Client: The target is the antitoxin HicB from Mycolicibacter, and the binder is a nanobody.

Target sequence: MKHYTYRIEWSPDDGEWVALCVEFPSLSWLEASPAEAFAGLLRLMDDVIADMEASGEDPPQPLAERERPM

Starting nanobody: EVQLVESGGGLVQPGGSLTLSCAASGFDISNYLMAWYRQAPGKKRELVAGILRAGNTIYADSVKGRFTISRDNAKNSVYLQMNSLRAEDTAVYYCAADDEYSIRASDIDYWGQGTLVTVSS

Where is the site?

Consultant: It spans the target's helical face from Leu44 to Ser55, its loop and strand from Ser26 to Leu30, and its Asp14 and Glu57. Numbering is sequential along each chain. All structures, and all verdicts on whether a change helps, harms or maintains binding, are computed rather than measured.

Client: The first trial changes the nanobody by Arg53His/Ala54Ile/Tyr59Lys. In CDR2, Arg53 forms salt bridges with target Asp51 and Glu57, Ala54 touches that aspartate, and Tyr59 grazes target Trp29.

Consultant: The calculation disfavors it. No reliable pose emerges, but losing a positive charge beside two acids may be costly.

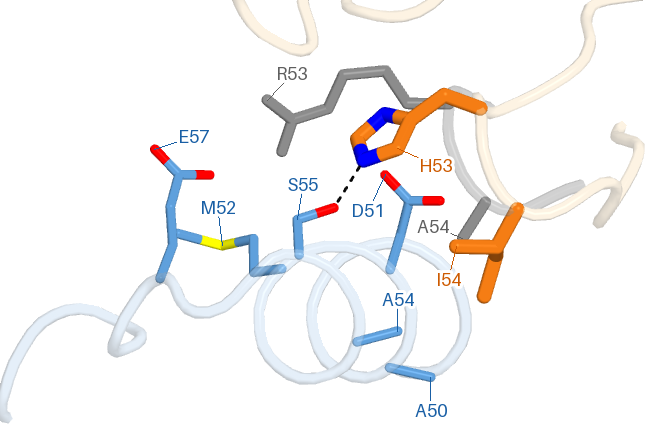
Arg53His/Ala54Ile near target Asp51 and Glu57, with old side chains gray, new ones orange and target residues blue. Here and below, any dashes link polar atoms that lie close in one sampled model; a bond that most other predictions lack is treated as absent in the text.

Client: What about Arg53His/Tyr101Leu? Tyr101, in CDR3, lies against target Val48, Asp51 and Met52, hydrogen-bonding to the aspartate.

Consultant: This pair is strongly disfavored, with no dependable placement. Leucine lacks tyrosine's ring and hydroxyl, which may compound the loss of arginine.

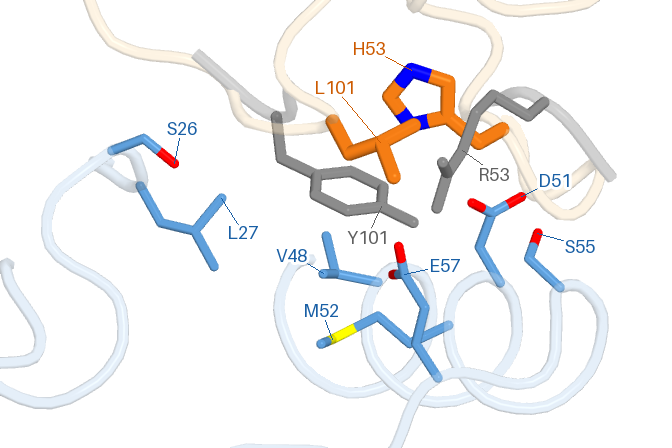
Arg53His/Tyr101Leu overlaid on the earlier pose, near target Val48, Asp51 and Met52.

Client: And Leu52Met/Ser102Asn/Ile103Phe? Leu52 touches target Asp47, Val48 and Asp51. Ser102 grazes target Ser26, while Ile103 makes a backbone hydrogen bond to it and touches target Leu44.

Consultant: It is favored and becomes the best design so far. Met52 keeps the same partners, Asn102 rests against the serine, and Phe103 retains the leucine contact without the backbone bond. Gly55 gains a backbone bond to target Asp51, while Arg53 loses that salt bridge. Fuller packing may explain the gain, though no change is isolated.

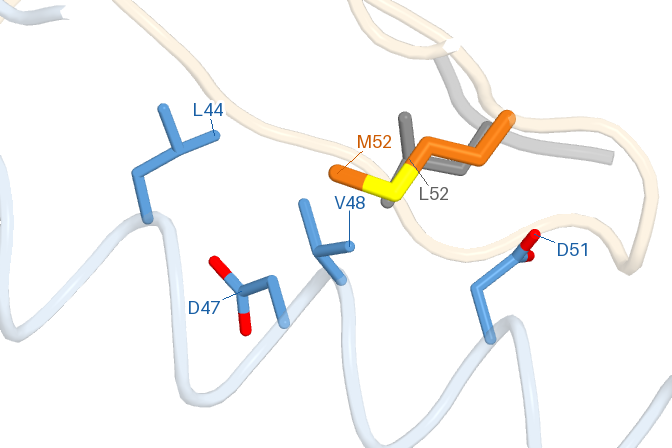
Leu52Met beside target Asp47, Val48 and Asp51.

Client: From there, Thr57Arg/Tyr101Trp/Asn102Asp? Thr57 skims target Asp47, Tyr101 meets the helix, and Asn102 touches target Ser26.

Consultant: The calculation strongly disfavors it and leaves the pose uncertain. Tryptophan may be too bulky, and aspartate may suit this acidic target poorly.

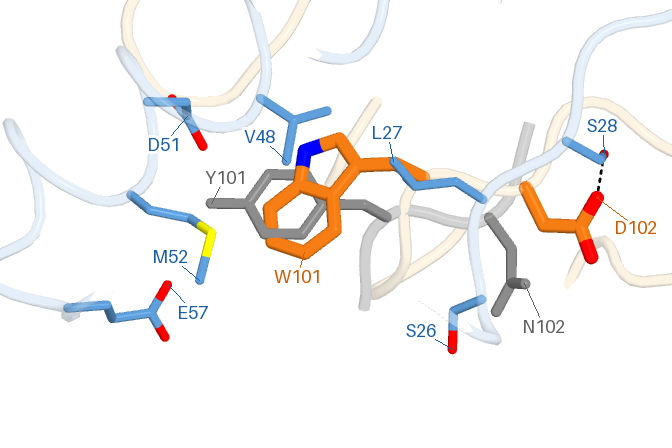
Tyr101Trp/Asn102Asp near target Ser26, Val48 and Asp51.

Client: How about Ile58Gly/Arg104His? Ile58 touches target Trp29, Leu44 and Asp47. Arg104 bonds to target Ser11, pairs with its Asp14, and touches its Val18 and Leu30.

Consultant: That is heavily disfavored. Gly58 has no lasting contact, His104 only brushes the target, and framework Leu47 loses target Trp29. Removing isoleucine's hydrophobic bulk is a plausible cause.

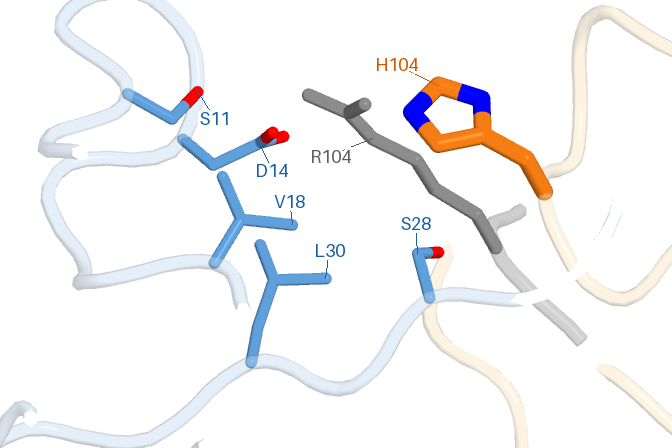
Arg104His near target Ser11, Asp14 and Leu30.

Client: Next is Met52Leu/Glu100Ile/Asn102Ser. Met52 lies on the helix, and the other two touch target Ser26.

Consultant: It comes out disfavored. Ile100 gains a backbone bond to that serine, but Gly55 and Asn56 lose contacts with target Asp51. The two reversions may undo the earlier fit.

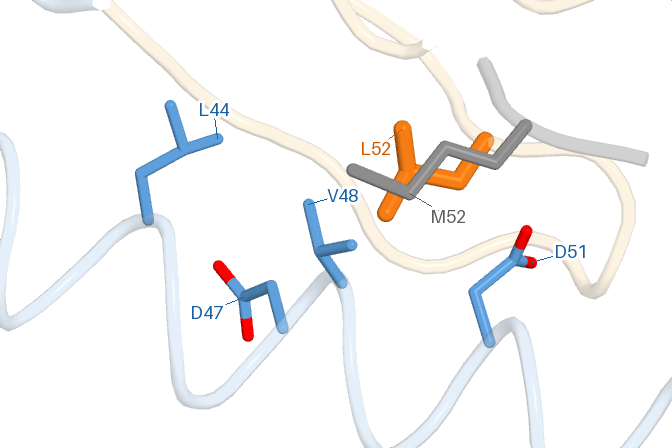
Met52Leu beside target Asp47, Val48 and Asp51.

Client: What of Asn56Val/Glu100Val/Arg104His? Asn56 touches target Asp51, Glu100 meets target Ser26, and Arg104 pairs with target Asp14.

Consultant: The calculation favors it, so all three carry forward. Val56 covers target Asp47, Ala50 and Asp51, His104 hydrogen-bonds to target Asp14, and Tyr101 adds a backbone bond to target Ser26. Broader packing and the removal of an acid probably help.

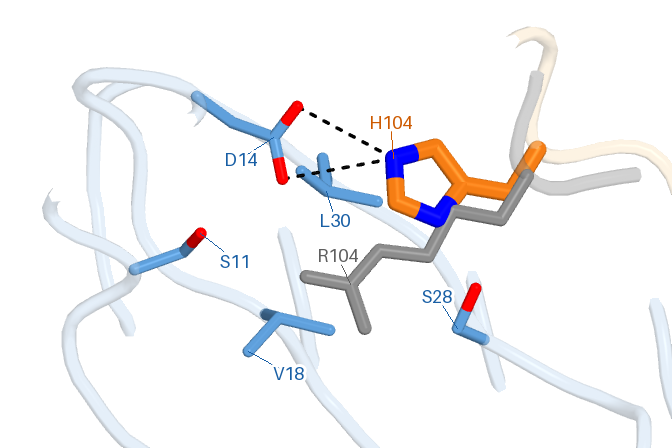
Arg104His beside target Asp14, Val18 and Leu30.

Client: And Ala54Ile/Gly55His/Tyr101Val? All three old residues hydrogen-bond to target Asp51, the first two through their backbones.

Consultant: It is strongly disfavored, without a trustworthy pose. Valine probably cannot fill tyrosine's space, and isoleucine may crowd the helix.

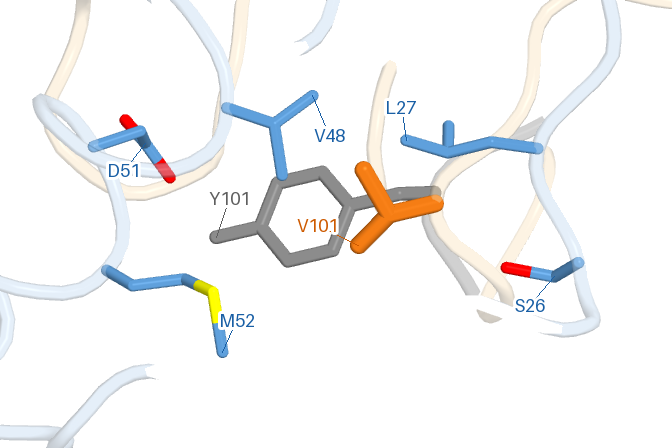
Tyr101Val overlaid on the earlier pose, near target Leu27, Val48 and Asp51.

Client: Then Ile29Val/Ala54Gly? Ile29, in CDR1, has no stable contact, while binder Ala54 touches the target's Asp51, Ala54 and Ser55.

Consultant: The result is about neutral, so neither is kept. Gly54 makes backbone bonds to target Asp51 and Ser55, perhaps offsetting the lost packing.

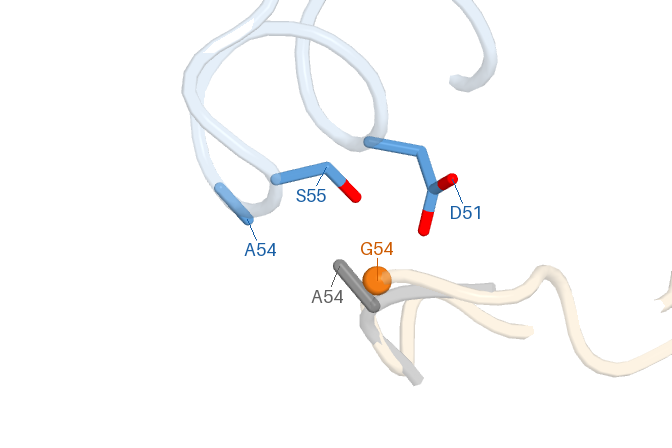
Ala54Gly beside target Asp51, Ala54 and Ser55.

Client: What about Ala54Gly/Asp109Leu? The alanine sits as before, and Asp109, in CDR3, has no regular target partner.

Consultant: This pair is favored, giving a new best design so far. Gly54 keeps its backbone bond to target Asp51, Arg53 loses its own, and Leu109 stays off the interface. Since glycine brought no gain in the previous combination, Leu109 may be responsible, though contacts do not explain how.

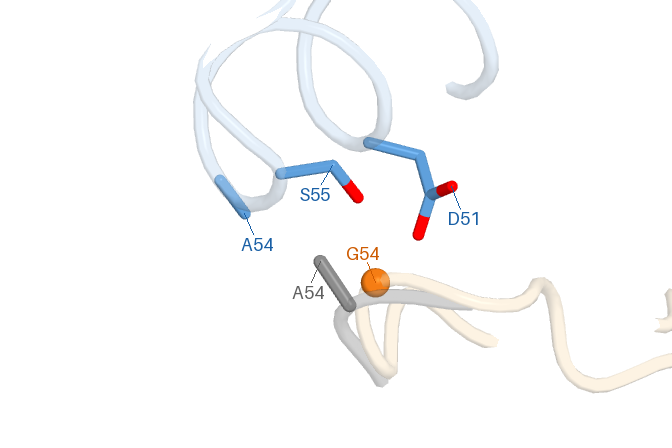
Ala54Gly near target Asp51 and Ser55.

Client: Next, Gly54Arg/Tyr101Thr. Both old residues bond to target Asp51, and Tyr101 also touches target Leu27, Val48 and Met52.

Consultant: The calculation sharply disfavors it and finds no convincing pose. Threonine is probably too short, and arginine may not fit.

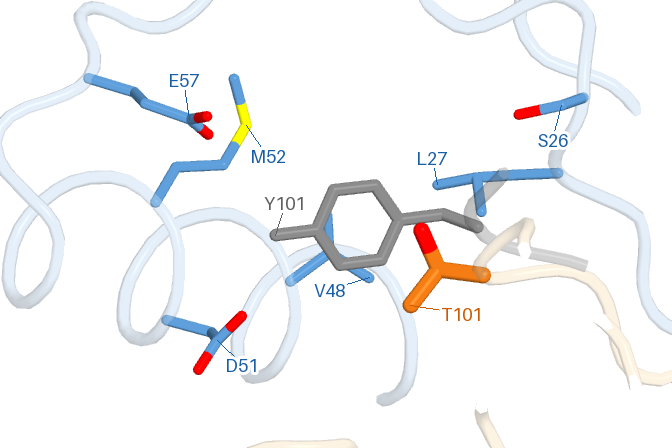
Tyr101Thr near target Leu27, Val48, Asp51 and Met52.

Client: And Val56Ile/Val100Ile/Leu109Asp? The valines touch the helix and target Ser26 respectively, while Leu109 has no steady partner.

Consultant: It is strongly disfavored. Both isoleucines keep the contacts, and only His104's packing against target Leu30 disappears. That hardly explains the drop, so the restored negative charge may matter.

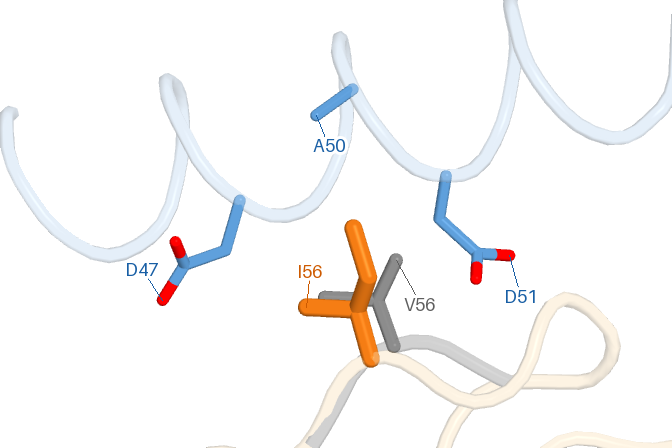
Val56Ile beside target Asp47, Ala50 and Asp51.

Client: How does Arg53Gln/Gly55Arg/Ser106Arg fare? Arg53 pairs with target Glu57, Gly55 bonds to target Asp51, and Ser106 grazes target Asp14.

Consultant: It is roughly level and is not adopted. Gln53 loses the salt bridge, Arg55 keeps the backbone bond, and Arg106 bonds to target Asp13's backbone and pairs with target Asp14. Gain and loss may cancel.

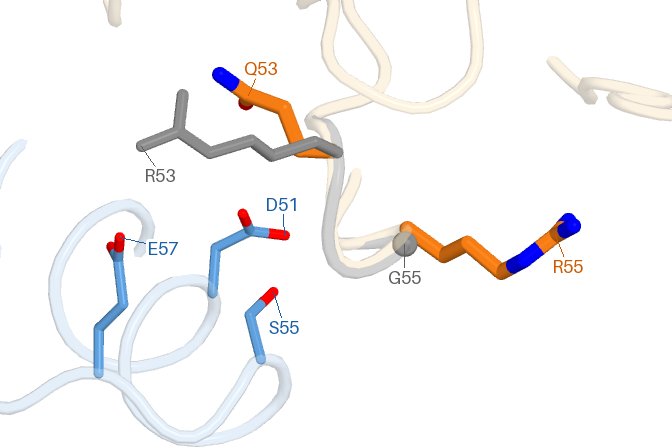
Arg53Gln/Gly55Arg near target Asp51, Ser55 and Glu57.

Client: What of Met52Leu/Val56Lys? Both old residues rest against target Asp47 and Asp51.

Consultant: That pair is heavily disfavored, and its placement is unresolved. Despite the nearby acids, this spot may need compact packing more than positive charge.

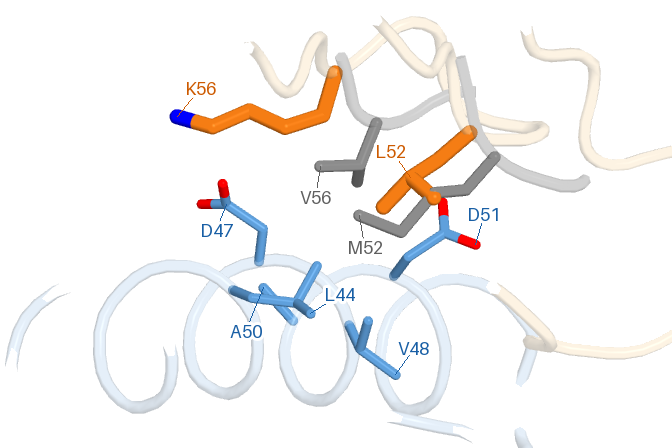
Met52Leu/Val56Lys near target Asp47, Ala50 and Asp51.

Client: And Val100Tyr/Tyr101Leu/His104Asn? Val100 touches target Ser26, Tyr101 spans that loop and the helix, and His104 meets target Asp14 and Leu30.

Consultant: The calculation strongly disfavors it, with no reliable pose. Losing the bridging tyrosine is again a suspect.

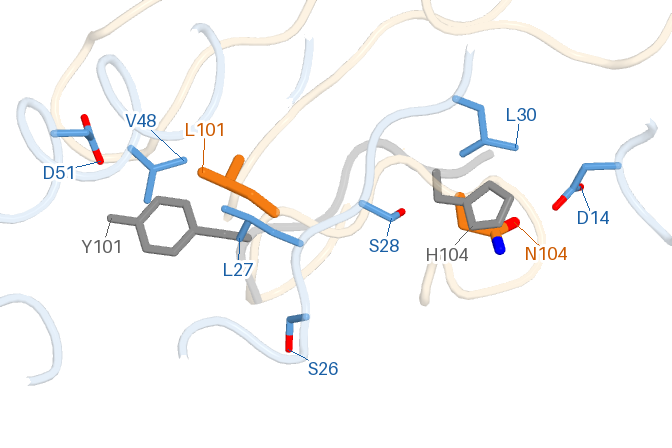
Tyr101Leu/His104Asn near target Asp14, Leu30 and Asp51.

Client: Then Val56Arg/Ile58Arg/Tyr101His? Val56 and Ile58 touch target Asp47, and Tyr101 bonds to target Asp51.

Consultant: It too is greatly disfavored, and the pose is unclear. The arginines may disrupt packing, while histidine lacks tyrosine's reach.

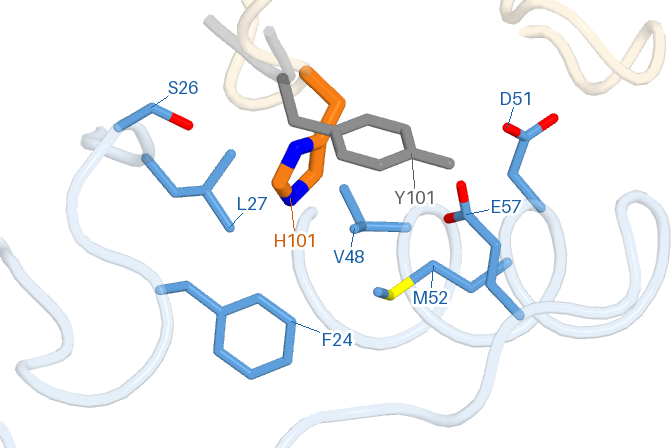
Tyr101His overlaid on the earlier pose, near target Leu27, Val48 and Asp51.

Client: What about Leu33Val/Met52Leu/Leu109Asp? Met52 touches target Asp47, Val48 and Asp51. Neither Leu33, in CDR1, nor Leu109 has a lasting contact.

Consultant: This is strongly disfavored. Leu52 loses target Asp47, although Arg53 regains a bond to target Asp51 and Phe103 reaches target Leu27. Poorer helix packing or the returning acid could be responsible.

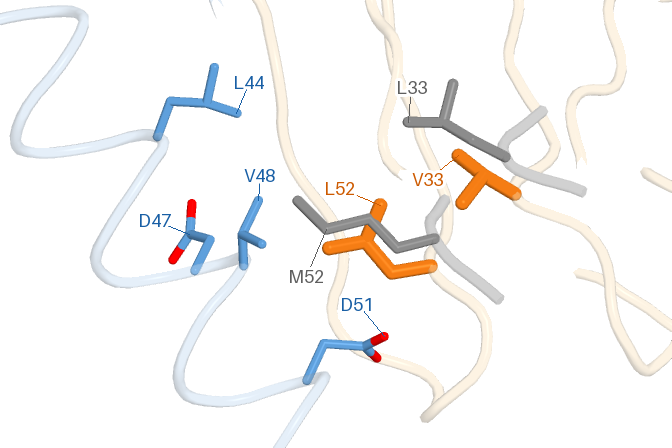
Leu33Val/Met52Leu with target Asp47, Val48 and Asp51.

Client: Which design is best overall?

Consultant: The one carrying Leu52Met/Ala54Gly/Asn56Val/Glu100Val/Ser102Asn/Ile103Phe/Arg104His/Asp109Leu. It is strongly favored over the start, and its interface is confidently predicted.

Final sequence: EVQLVESGGGLVQPGGSLTLSCAASGFDISNYLMAWYRQAPGKKRELVAGIMRGGVTIYADSVKGRFTISRDNAKNSVYLQMNSLRAEDTAVYYCAADDVYNFHASDILYWGQGTLVTVSS

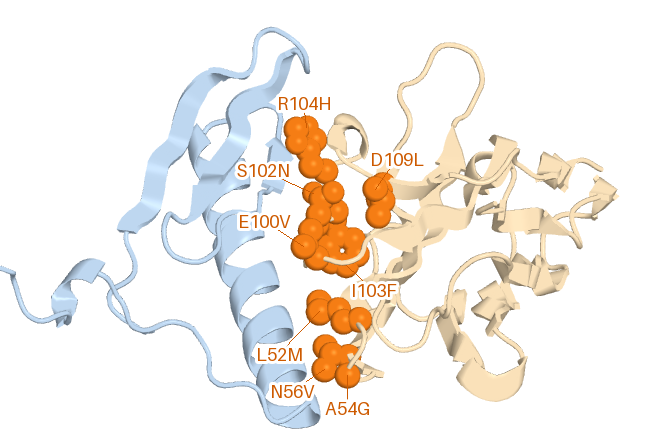
The final complex, with the target pale blue, the binder pale orange and side chains that differ from the start as orange spheres.

Client: So what does this target want from a binder?

Consultant: The predictions favor surrounding target Asp51 with hydrogen bonds, from the backbone of binder positions 54 to 56 and from Tyr101. Around these they favor a small residue at 54 and nonpolar packing on the helix from Met52, Val56, Ile58 and Phe103. At the edges, Leu47 covers target Trp29, Val100 meets target Ser26, His104 bonds to target Asp14, and Arg53 pairs with target Glu57, though that bridge seems replaceable.

They argue against replacing Tyr101, putting long charged side chains at 56 or 58, stripping 58 to glycine, or restoring Leu52 or Asp109. Every change came in combination, so each of these preferences remains an inference.